# Side-chain swaps in a minibinder against a bacterial pyrophosphokinase

The site on bacterial 2-amino-4-hydroxy-6-hydroxymethyldihydropteridine pyrophosphokinase posed a problem of mixed chemistry. Built largely from loops, it set nonpolar side chains among carboxylates and arginines, so a binder had to cover greasy surface without stranding charges away from water.

Target sequence: MSAHRYLIALGSNMRVPRIGGPRAVLRAAIDHIAAKGIAVDEVARIVTSAPVGPSQRRYANSAALVTSDLRPEAMLREMQAIERAFGRRRRGQRWRARPLDIDLILWSGVDFVSDRLAIPHPAFRIRPFVLGPAAEIAPLWRDPSTGLTLRQLSTRLTAPRPLPRARNTNRVNSARGPLAQSVEQLTFNQ

Starting binder: MTIMELHKRIAEIIHIIIYGYNEPKRWKEWLEVYKEYYKKAKGKLKEQFEERIEDAEEKLEEMKKQ

A model of the two together, with the target as the first chain:
Amino acid sequence: MSAHRYLIALGSNMRVPRIGGPRAVLRAAIDHIAAKGIAVDEVARIVTSAPVGPSQRRYANSAALVTSDLRPEAMLREMQAIERAFGRRRRGQRWRARPLDIDLILWSGVDFVSDRLAIPHPAFRIRPFVLGPAAEIAPLWRDPSTGLTLRQLSTRLTAPRPLPRARNTNRVNSARGPLAQSVEQLTFNQ
Amino acid sequence: MTIMELHKRIAEIIHIIIYGYNEPKRWKEWLEVYKEYYKKAKGKLKEQFEERIEDAEEKLEEMKKQ
């Protein structure tokens, strides 16, 4: 059996003919991963964002734990092949948006860094839409670069700065998903 | 800095932000390192950096108004 485990992030913000909207695109992507013989061990719940600003498009995001004998560069090639299968360009139309993004976030072999692929992903720590789903399915997986677990990263990036005797008002509820709140707290607290 | 050093530095700055609270100067440093990493990146990795640099620059500009 292969010893390679990956945490991957999936995102979609557009409809794909014959598949459906962003959530359906993510479910179909998981099916394509499995069809390549890559074991899908866990899949996070799909979260969606509200349309904001000029983009107007809703994003759907998820994460998965997968197991394979593929090493990082080969895994990247397979994920890119899946992205291409979901279409980029219709005949006579320009490429603008990719209906499916798949990113390699963490790898059981610790890190892999080249000019074409970086694991851990260099930006995942500031992406609540990655951290939230990732912490759901792999809360204890340690980021090798910081030494923090995914739960710690997610919590520390979304939590208010603690006081020695903090009141519990900040933990009453979360009307927003942890991903959206993490970004706002990172950029505005302090 | 080598690509490996840049990769490690990005994570170090995040660790500092988490324990030193969110400060604009740390995000400026993070963005500078991230842009340097982008210059060395190729293929899809470079493409992904480009999209995020624009978002990060907008966020940093918003913070400067404070």

All structures were computed, and each effect came from comparing predicted interfaces rather than from measurement. The binder had three helices and 66 residues; every residue numbered above 66 below belongs to the target. Each trial modified the current lead, initially the starting binder.

## Tyr37→Phe, Gln48→Tyr and Lys59→Glu

Binder Tyr37 lay against target Pro122, Gln48 hydrogen-bonded to Asp103, and Lys59 had no stable partner. Applied together, Tyr37→Phe, Gln48→Tyr and Lys59→Glu yielded a looser predicted binder. Tyr48 kept the bond and reached His121 and Arg127, but Phe37 only grazed Ala118, and the binder shifted, parting Trp27 from Ile126. That movement may have outweighed the gains.

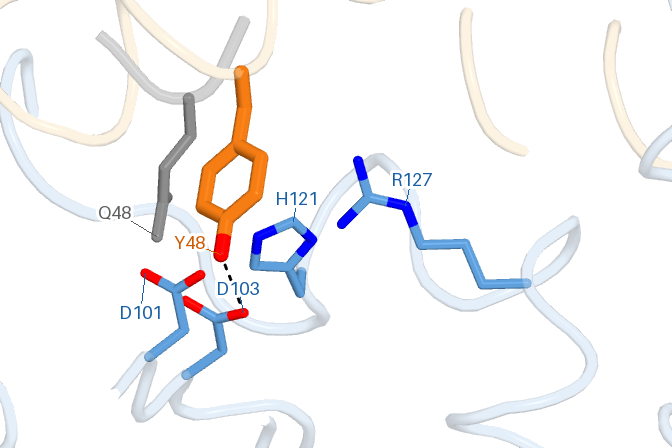
Gln48→Tyr, with the old side chain gray, the new one orange, and target Asp101, Asp103, His121 and Arg127 blue. These views use one predicted model apiece and draw its polar contacts as dashes; a bond that most other predictions lack is treated as absent in the text.

## Trp27→Leu

Trp27, in helix 2, rested on target Ile126. Trp27→Leu was expected to weaken binding greatly. The variant could not be placed reliably, suggesting that leucine was too small to replace the broad indole surface.

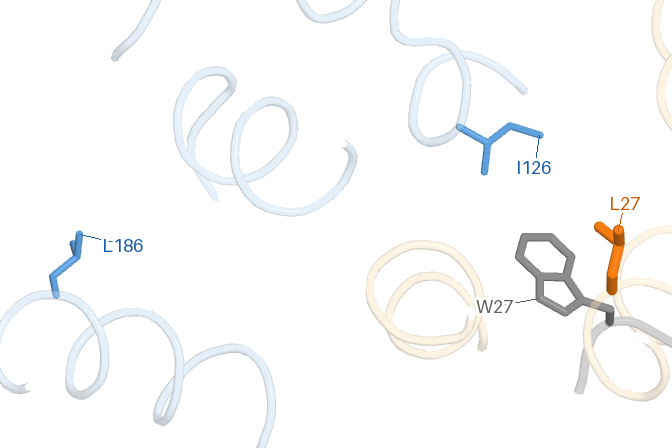
Trp27→Leu beside target Ile126 and Leu186.

## Tyr37→Phe

Tyr37→Phe alone removed the hydroxyl from the helix 2 ring touching target Pro122. With this swap, the current lead was predicted to be far outperformed, and the variant replaced it. Phe37 stayed on Pro122 while the binder resettled, adding a Gln48 hydrogen bond to His121 and an Arg52 contact with Ala123. The hydroxyl had probably been costly to bury in these nonpolar surroundings.

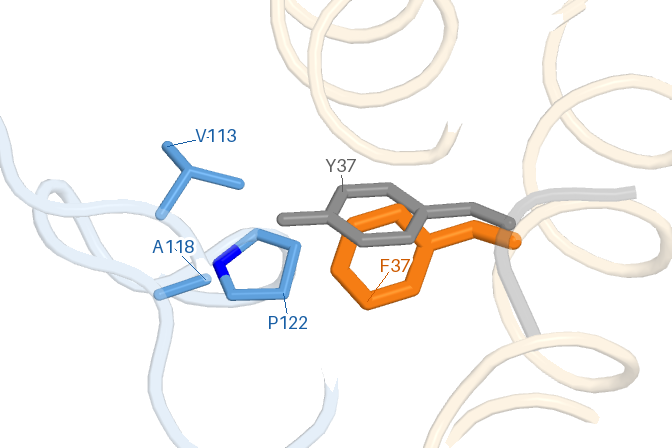
Tyr37→Phe among target Val113, Ala118 and Pro122.

## His15→Asp, Tyr19→Ser and Glu50→Lys

In helix 1, His15 touched target Thr146, while Tyr19 met Leu148 and hydrogen-bonded to Arg156; Glu50, in helix 3, made no lasting contact. The form carrying His15→Asp, Tyr19→Ser and Glu50→Lys performed far worse than the current lead in the prediction. No dependable arrangement emerged. Removing both rings while introducing a carboxylate may have loosened helix 1 from the target.

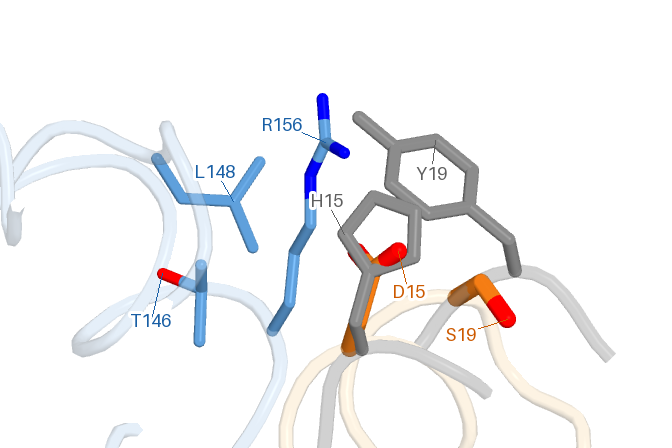
Tyr19→Ser and His15→Asp, overlaid on the earlier design's pose, near target Thr146, Leu148 and Arg156.

## Asn22→Tyr, Glu51→Val and Glu62→Tyr

Loop residue Asn22 contacted target Phe188, whereas neither Glu51 nor Glu62 engaged the target consistently. On this prediction, Asn22→Tyr, Glu51→Val and Glu62→Tyr would make binding much weaker. Tyr22 met Gln181 instead, and the displaced binder lost contacts at Ser145, Pro122 and Ala123 while gaining others. The exchange did not clearly explain so large a decline.

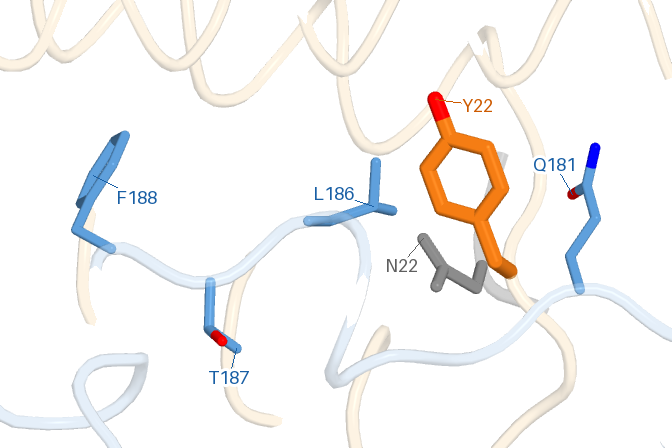
Asn22→Tyr with target Gln181, Leu186, Thr187 and Phe188.

## Tyr19→Val, Gln48→Lys and Phe49→Trp

Tyr19 engaged target Leu148 and Arg156, Gln48 hydrogen-bonded to Asp103 and His121, and Phe49 had no persistent partner. According to the prediction, the variant with Tyr19→Val, Gln48→Lys and Phe49→Trp bound far worse than the current lead. Its placement was uncertain. Lysine cannot accept hydrogen bonds as glutamine does, and tryptophan may have crowded Pro122, but neither cause was isolated.

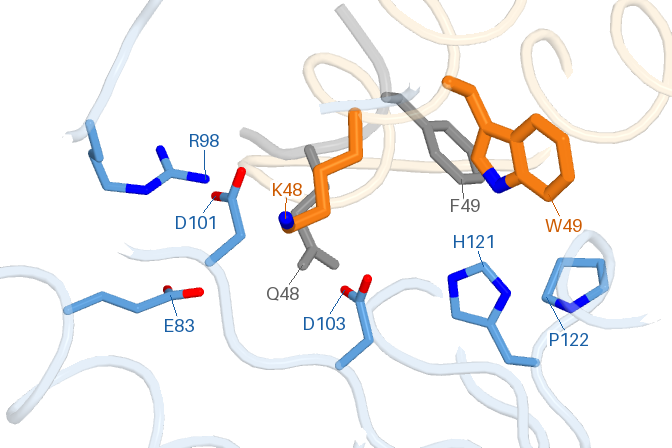
Gln48→Lys and Phe49→Trp near target Asp101, Asp103, His121 and Pro122.

## Phe37→Trp, Lys44→Thr and Glu58→Tyr

Phe37 sat on target Pro122, and Glu58 was unengaged. Lys44, in helix 3, formed salt bridges with Glu83, Asp101 and Asp103 and hydrogen-bonded to the Ile102 backbone. Applying Phe37→Trp, Lys44→Thr and Glu58→Tyr gave a much looser modelled binder. Trp37 touched Ala118 and Pro122, but Thr44 merely brushed Gln80. Leaving the acidic cluster without its lysine was the likeliest cost.

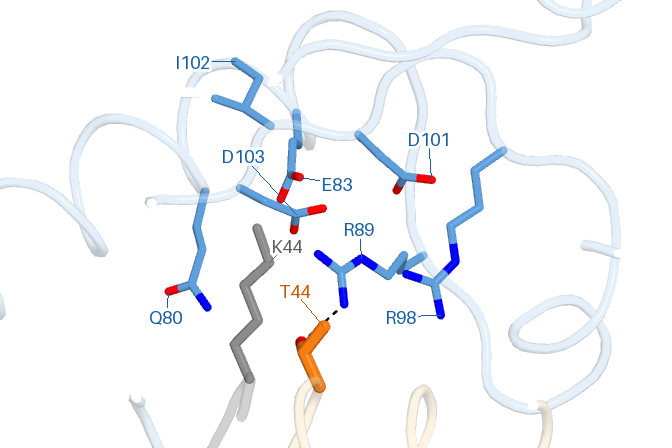
Lys44→Thr with target Gln80, Glu83, Asp101, Ile102 and Asp103.

## Met4→Arg, Tyr19→Ser and Arg52→Phe

Met4 touched target Val113, Tyr19 engaged Leu148 and Arg156, and Arg52 lay against Ala123 and the like-charged Arg127. Met4→Arg, Tyr19→Ser and Arg52→Phe together were expected to improve binding and were carried forward. Arg4 formed a salt bridge with Asp111, and Phe52 spread across His121, Pro122, Ala123 and Arg127. Better charge matching and ring packing probably outweighed any cost of Ser19, which scarcely reached Arg156.

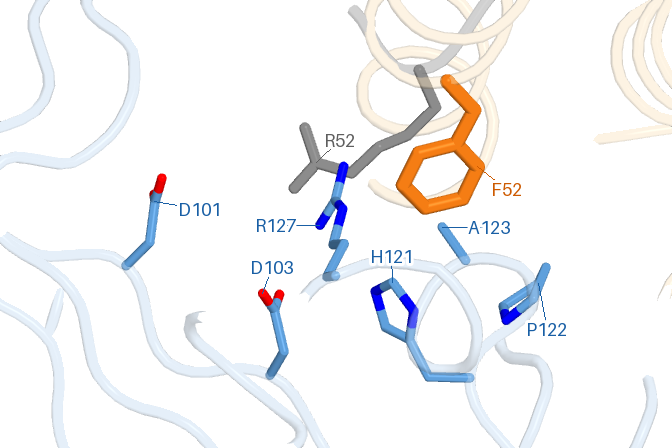
Arg52→Phe against target His121, Pro122, Ala123 and Arg127.

## His7→Asn, Phe52→Met and Lys59→Glu

His7, in helix 1, touched target Val113 and hydrogen-bonded to the Pro120 backbone; Phe52 covered His121 through Ala123 and Arg127, and Lys59 was free. With His7→Asn, Phe52→Met and Lys59→Glu, the current lead was predicted to remain much the better binder. Asn7 kept the backbone bond and added one to Arg125 but left Val113, while Met52 lost His121 and Arg127. Reduced ring packing plausibly contributed.

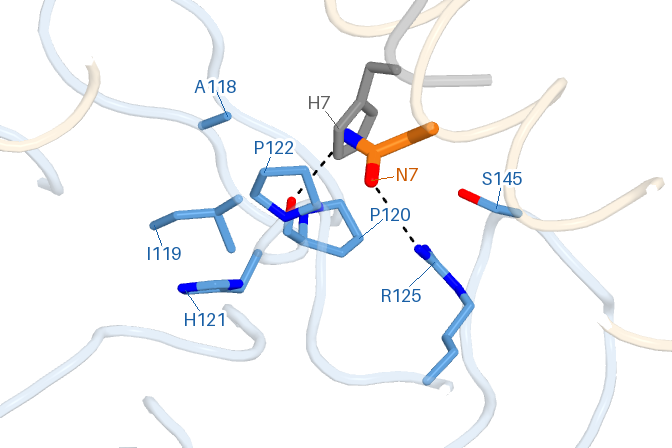
His7→Asn near target Ala118, Pro120 and Arg125.

## Lys59→Leu

Lys59, late in helix 3, had no regular target contact. The Lys59→Leu form performed far worse than the current lead in the computation. Leu59 skimmed Ile126, and the binder moved so that Trp27 and Trp30 both left that residue. The new nonpolar group may have favored a poorer seating of the helices.

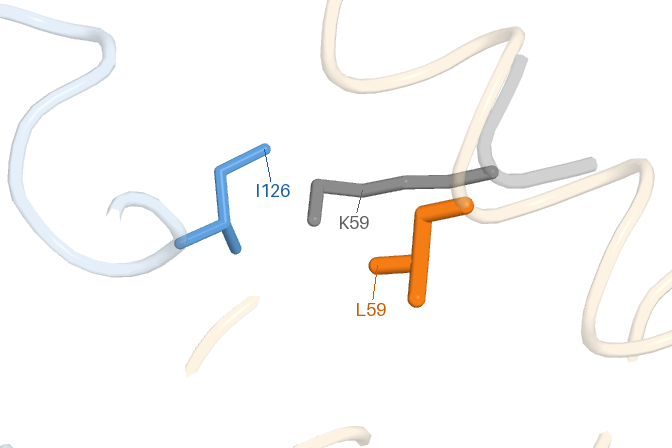
Lys59→Leu near target Ile126, with the old binder overlaid on the new pose.

## Ile3→Pro, Trp30→Leu and Lys59→Gln

Ile3 contacted target Asp115, Trp30 leaned on Ile126, and Lys59 remained unpartnered. On this prediction, Ile3→Pro, Trp30→Leu and Lys59→Gln would make binding stronger, and the variant became the current lead. The new residues made little or no target contact, although Ser19 gained a hydrogen bond to Arg156 and Lys44 a salt bridge to Asp103. Any benefit appeared indirect and could not be assigned to one swap.

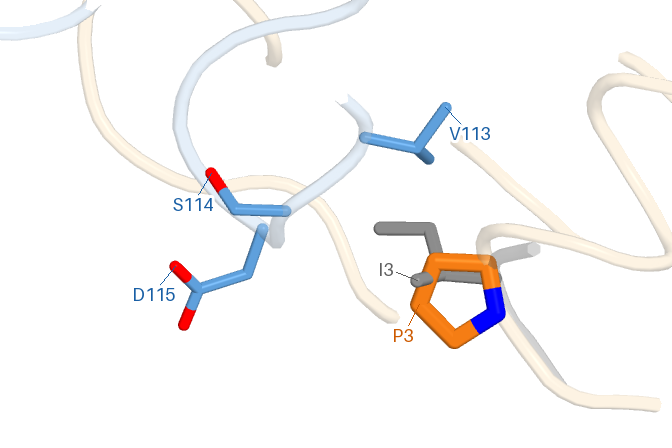
Ile3→Pro beside target Val113, Ser114 and Asp115.

## Ile18→Phe, Leu45→Arg and Phe49→Gly

Ile18 met target Arg156, Leu45 lay along Asp115 through Leu117, and Phe49 now touched Pro122. Ile18→Phe, Leu45→Arg and Phe49→Gly yielded a looser predicted binder. Phe18 widened its contacts and Arg45 hydrogen-bonded to the Asp115 backbone, but Lys42 lost its backbone bond there and Trp27 left Ile126. Glycine gave up the Pro122 contact and may also have destabilized helix 3.

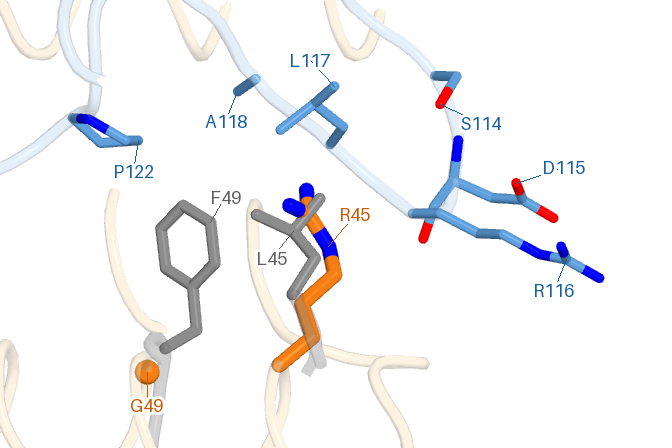
Leu45→Arg and Phe49→Gly with target Asp115, Arg116, Leu117 and Pro122.

## Lys40→His

Lys40, in helix 2, only just reached target Asp115. Lys40→His was expected to leave binding essentially as it was, and was not kept. Histidine made the same glancing contact, suggesting a peripheral position.

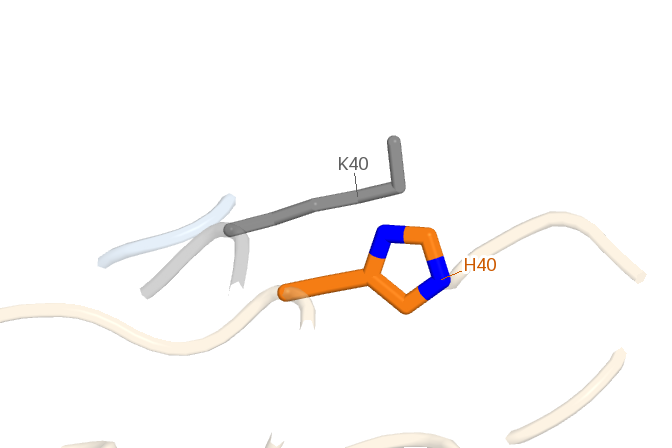
Lys40→His, with no target residue close enough to be drawn.

## Pro3→Met, His15→Met and Glu51→Lys

Pro3 grazed target Val113 and Ser114, His15 touched Thr146, and Glu51 now paired with Arg98 and Arg127. With Pro3→Met, His15→Met and Glu51→Lys, the current lead was predicted to be roughly matched, and it stayed. Met3 lay on Ser114 and Asp115, and Met15 extended to Leu153 and Arg156. The added packing perhaps offset the salt bridges lost at position 51.

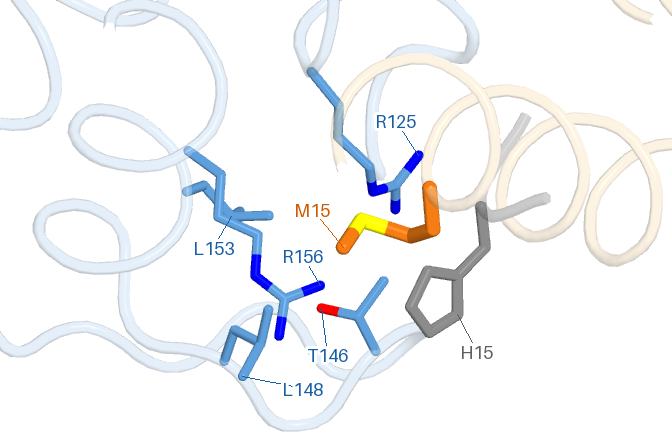
His15→Met among target Thr146, Leu153 and Arg156.

## His15→Asn, Arg26→Leu and Gln48→Met

His15 adjoined target Thr146, Arg26 lacked a steady partner, and Gln48 hydrogen-bonded to Asp103. The form with His15→Asn, Arg26→Leu and Gln48→Met was modelled as on a par with the current lead and was not retained. Asn15 still touched Thr146, while Met48 traded the hydrogen bond for contact with His121, possibly an even exchange.

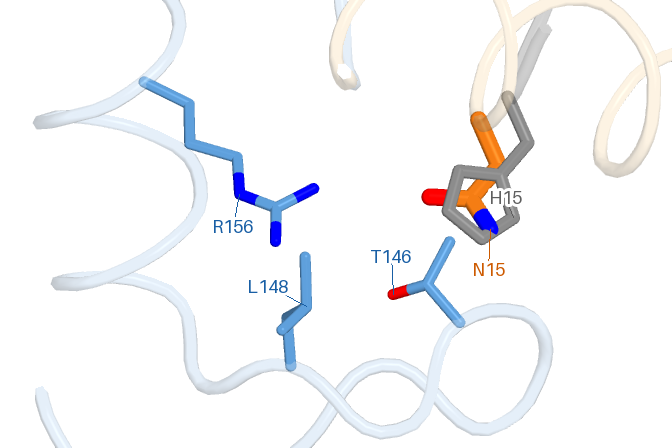
His15→Asn near target Thr146, Leu148 and Arg156.

## Ile14→Phe, Gln48→Arg and Phe52→Leu

Ile14 rested on target Arg125 and Ile126, Gln48 bonded to Asp103, and Phe52 covered His121 through Ala123 and Arg127. On this prediction, Ile14→Phe, Gln48→Arg and Phe52→Leu would make binding far weaker. Arg48 paired with Asp101 and Asp103 but approached Arg89, Arg98 and Arg127. Phe14 lost Arg125, and Leu52 lost His121 and Arg127. Repulsion and thinner packing may both have mattered.

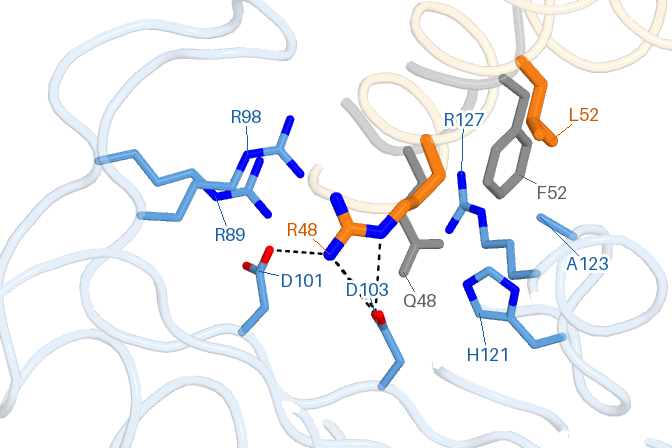
Gln48→Arg and Phe52→Leu with target Arg89, Arg98, Asp101, Asp103, His121 and Arg127.

## Tyr34→Phe, Lys42→Asn and Glu51→His

Tyr34 brushed target Ala123 and Ile126, and Glu51 paired with Arg98 and Arg127. Loop residue Lys42, beside Arg116, held Asp115 through a salt bridge and a backbone hydrogen bond. According to the prediction, the variant with Tyr34→Phe, Lys42→Asn and Glu51→His bound about as well as the current lead, which stayed. Asn42 preserved the backbone bond and made another hydrogen bond to Asp115. Less repulsion from Arg116 and a new Glu47 pairing with Arg98 may have balanced the lost bridges.

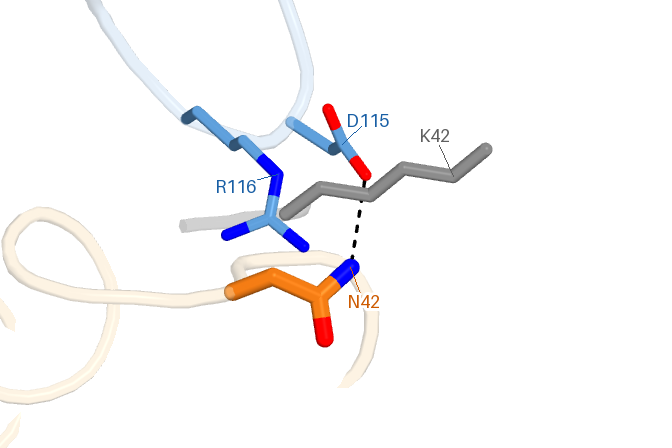
Lys42→Asn beside target Asp115 and Arg116.

## Phe52→Tyr

Phe52 lay across target His121, Pro122, Ala123 and Arg127. Phe52→Tyr yielded a predicted binder about equivalent to the current lead and was not adopted. Tyr52 kept those contacts and hydrogen-bonded to His121, suggesting that the ring mattered more than the hydroxyl.

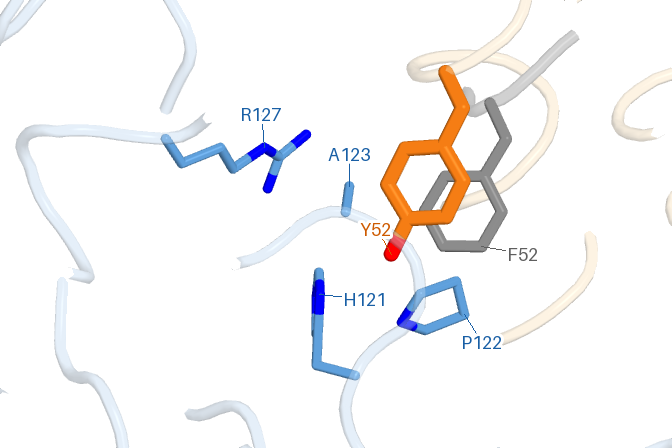
Phe52→Tyr against target His121, Pro122, Ala123 and Arg127.

## The final design and what the predictions favored

The best design carried Ile3→Pro, Met4→Arg, Tyr19→Ser, Trp30→Leu, Tyr37→Phe, Arg52→Phe and Lys59→Gln. It was predicted to bind far better than the start, with a confidently modelled interface.

Final binder: MTPRELHKRIAEIIHIIISGYNEPKRWKELLEVYKEFYKKAKGKLKEQFEEFIEDAEEQLEEMKKQ

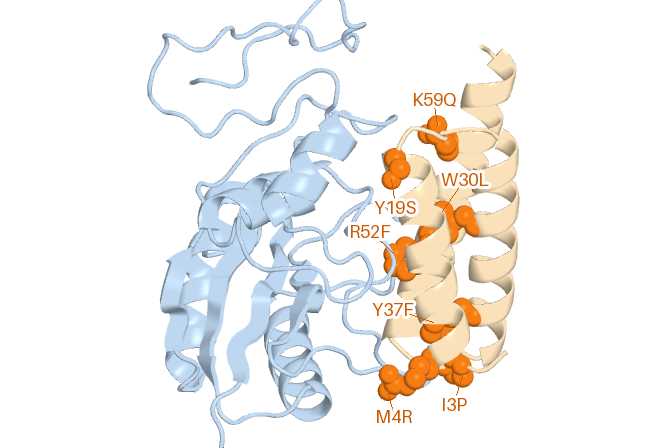
The final complex, with the target pale blue, the binder pale orange and side chains differing from the start as orange spheres.

The predictions favored nonpolar cover for the target loop from His121 to Arg127. Single swaps supported tryptophan at binder position 27, against Ile126, and phenylalanine over tyrosine at 37. Position 52 accepted either of the latter rings, whereas methionine and leucine there appeared only in losing combinations. Ile10, Ile14 and Phe49 completed the cover.

Around it, the favored designs matched polar groups: Lys44 in the cluster of target Glu83, Asp101 and Asp103, Arg4 beside Asp111, and hydrogen bonds from His7 and position 42 to the target backbone. Positions 15 and 48 tolerated some neutral replacements, and the Glu51 salt bridges appeared replaceable.

The predictions disfavored leucine at 27 or 59, although position 59 normally lay off the interface. On the weaker evidence of combined swaps, they also argued against a short side chain at 44, a positive charge at 48, aspartate at 15 and glycine at 49.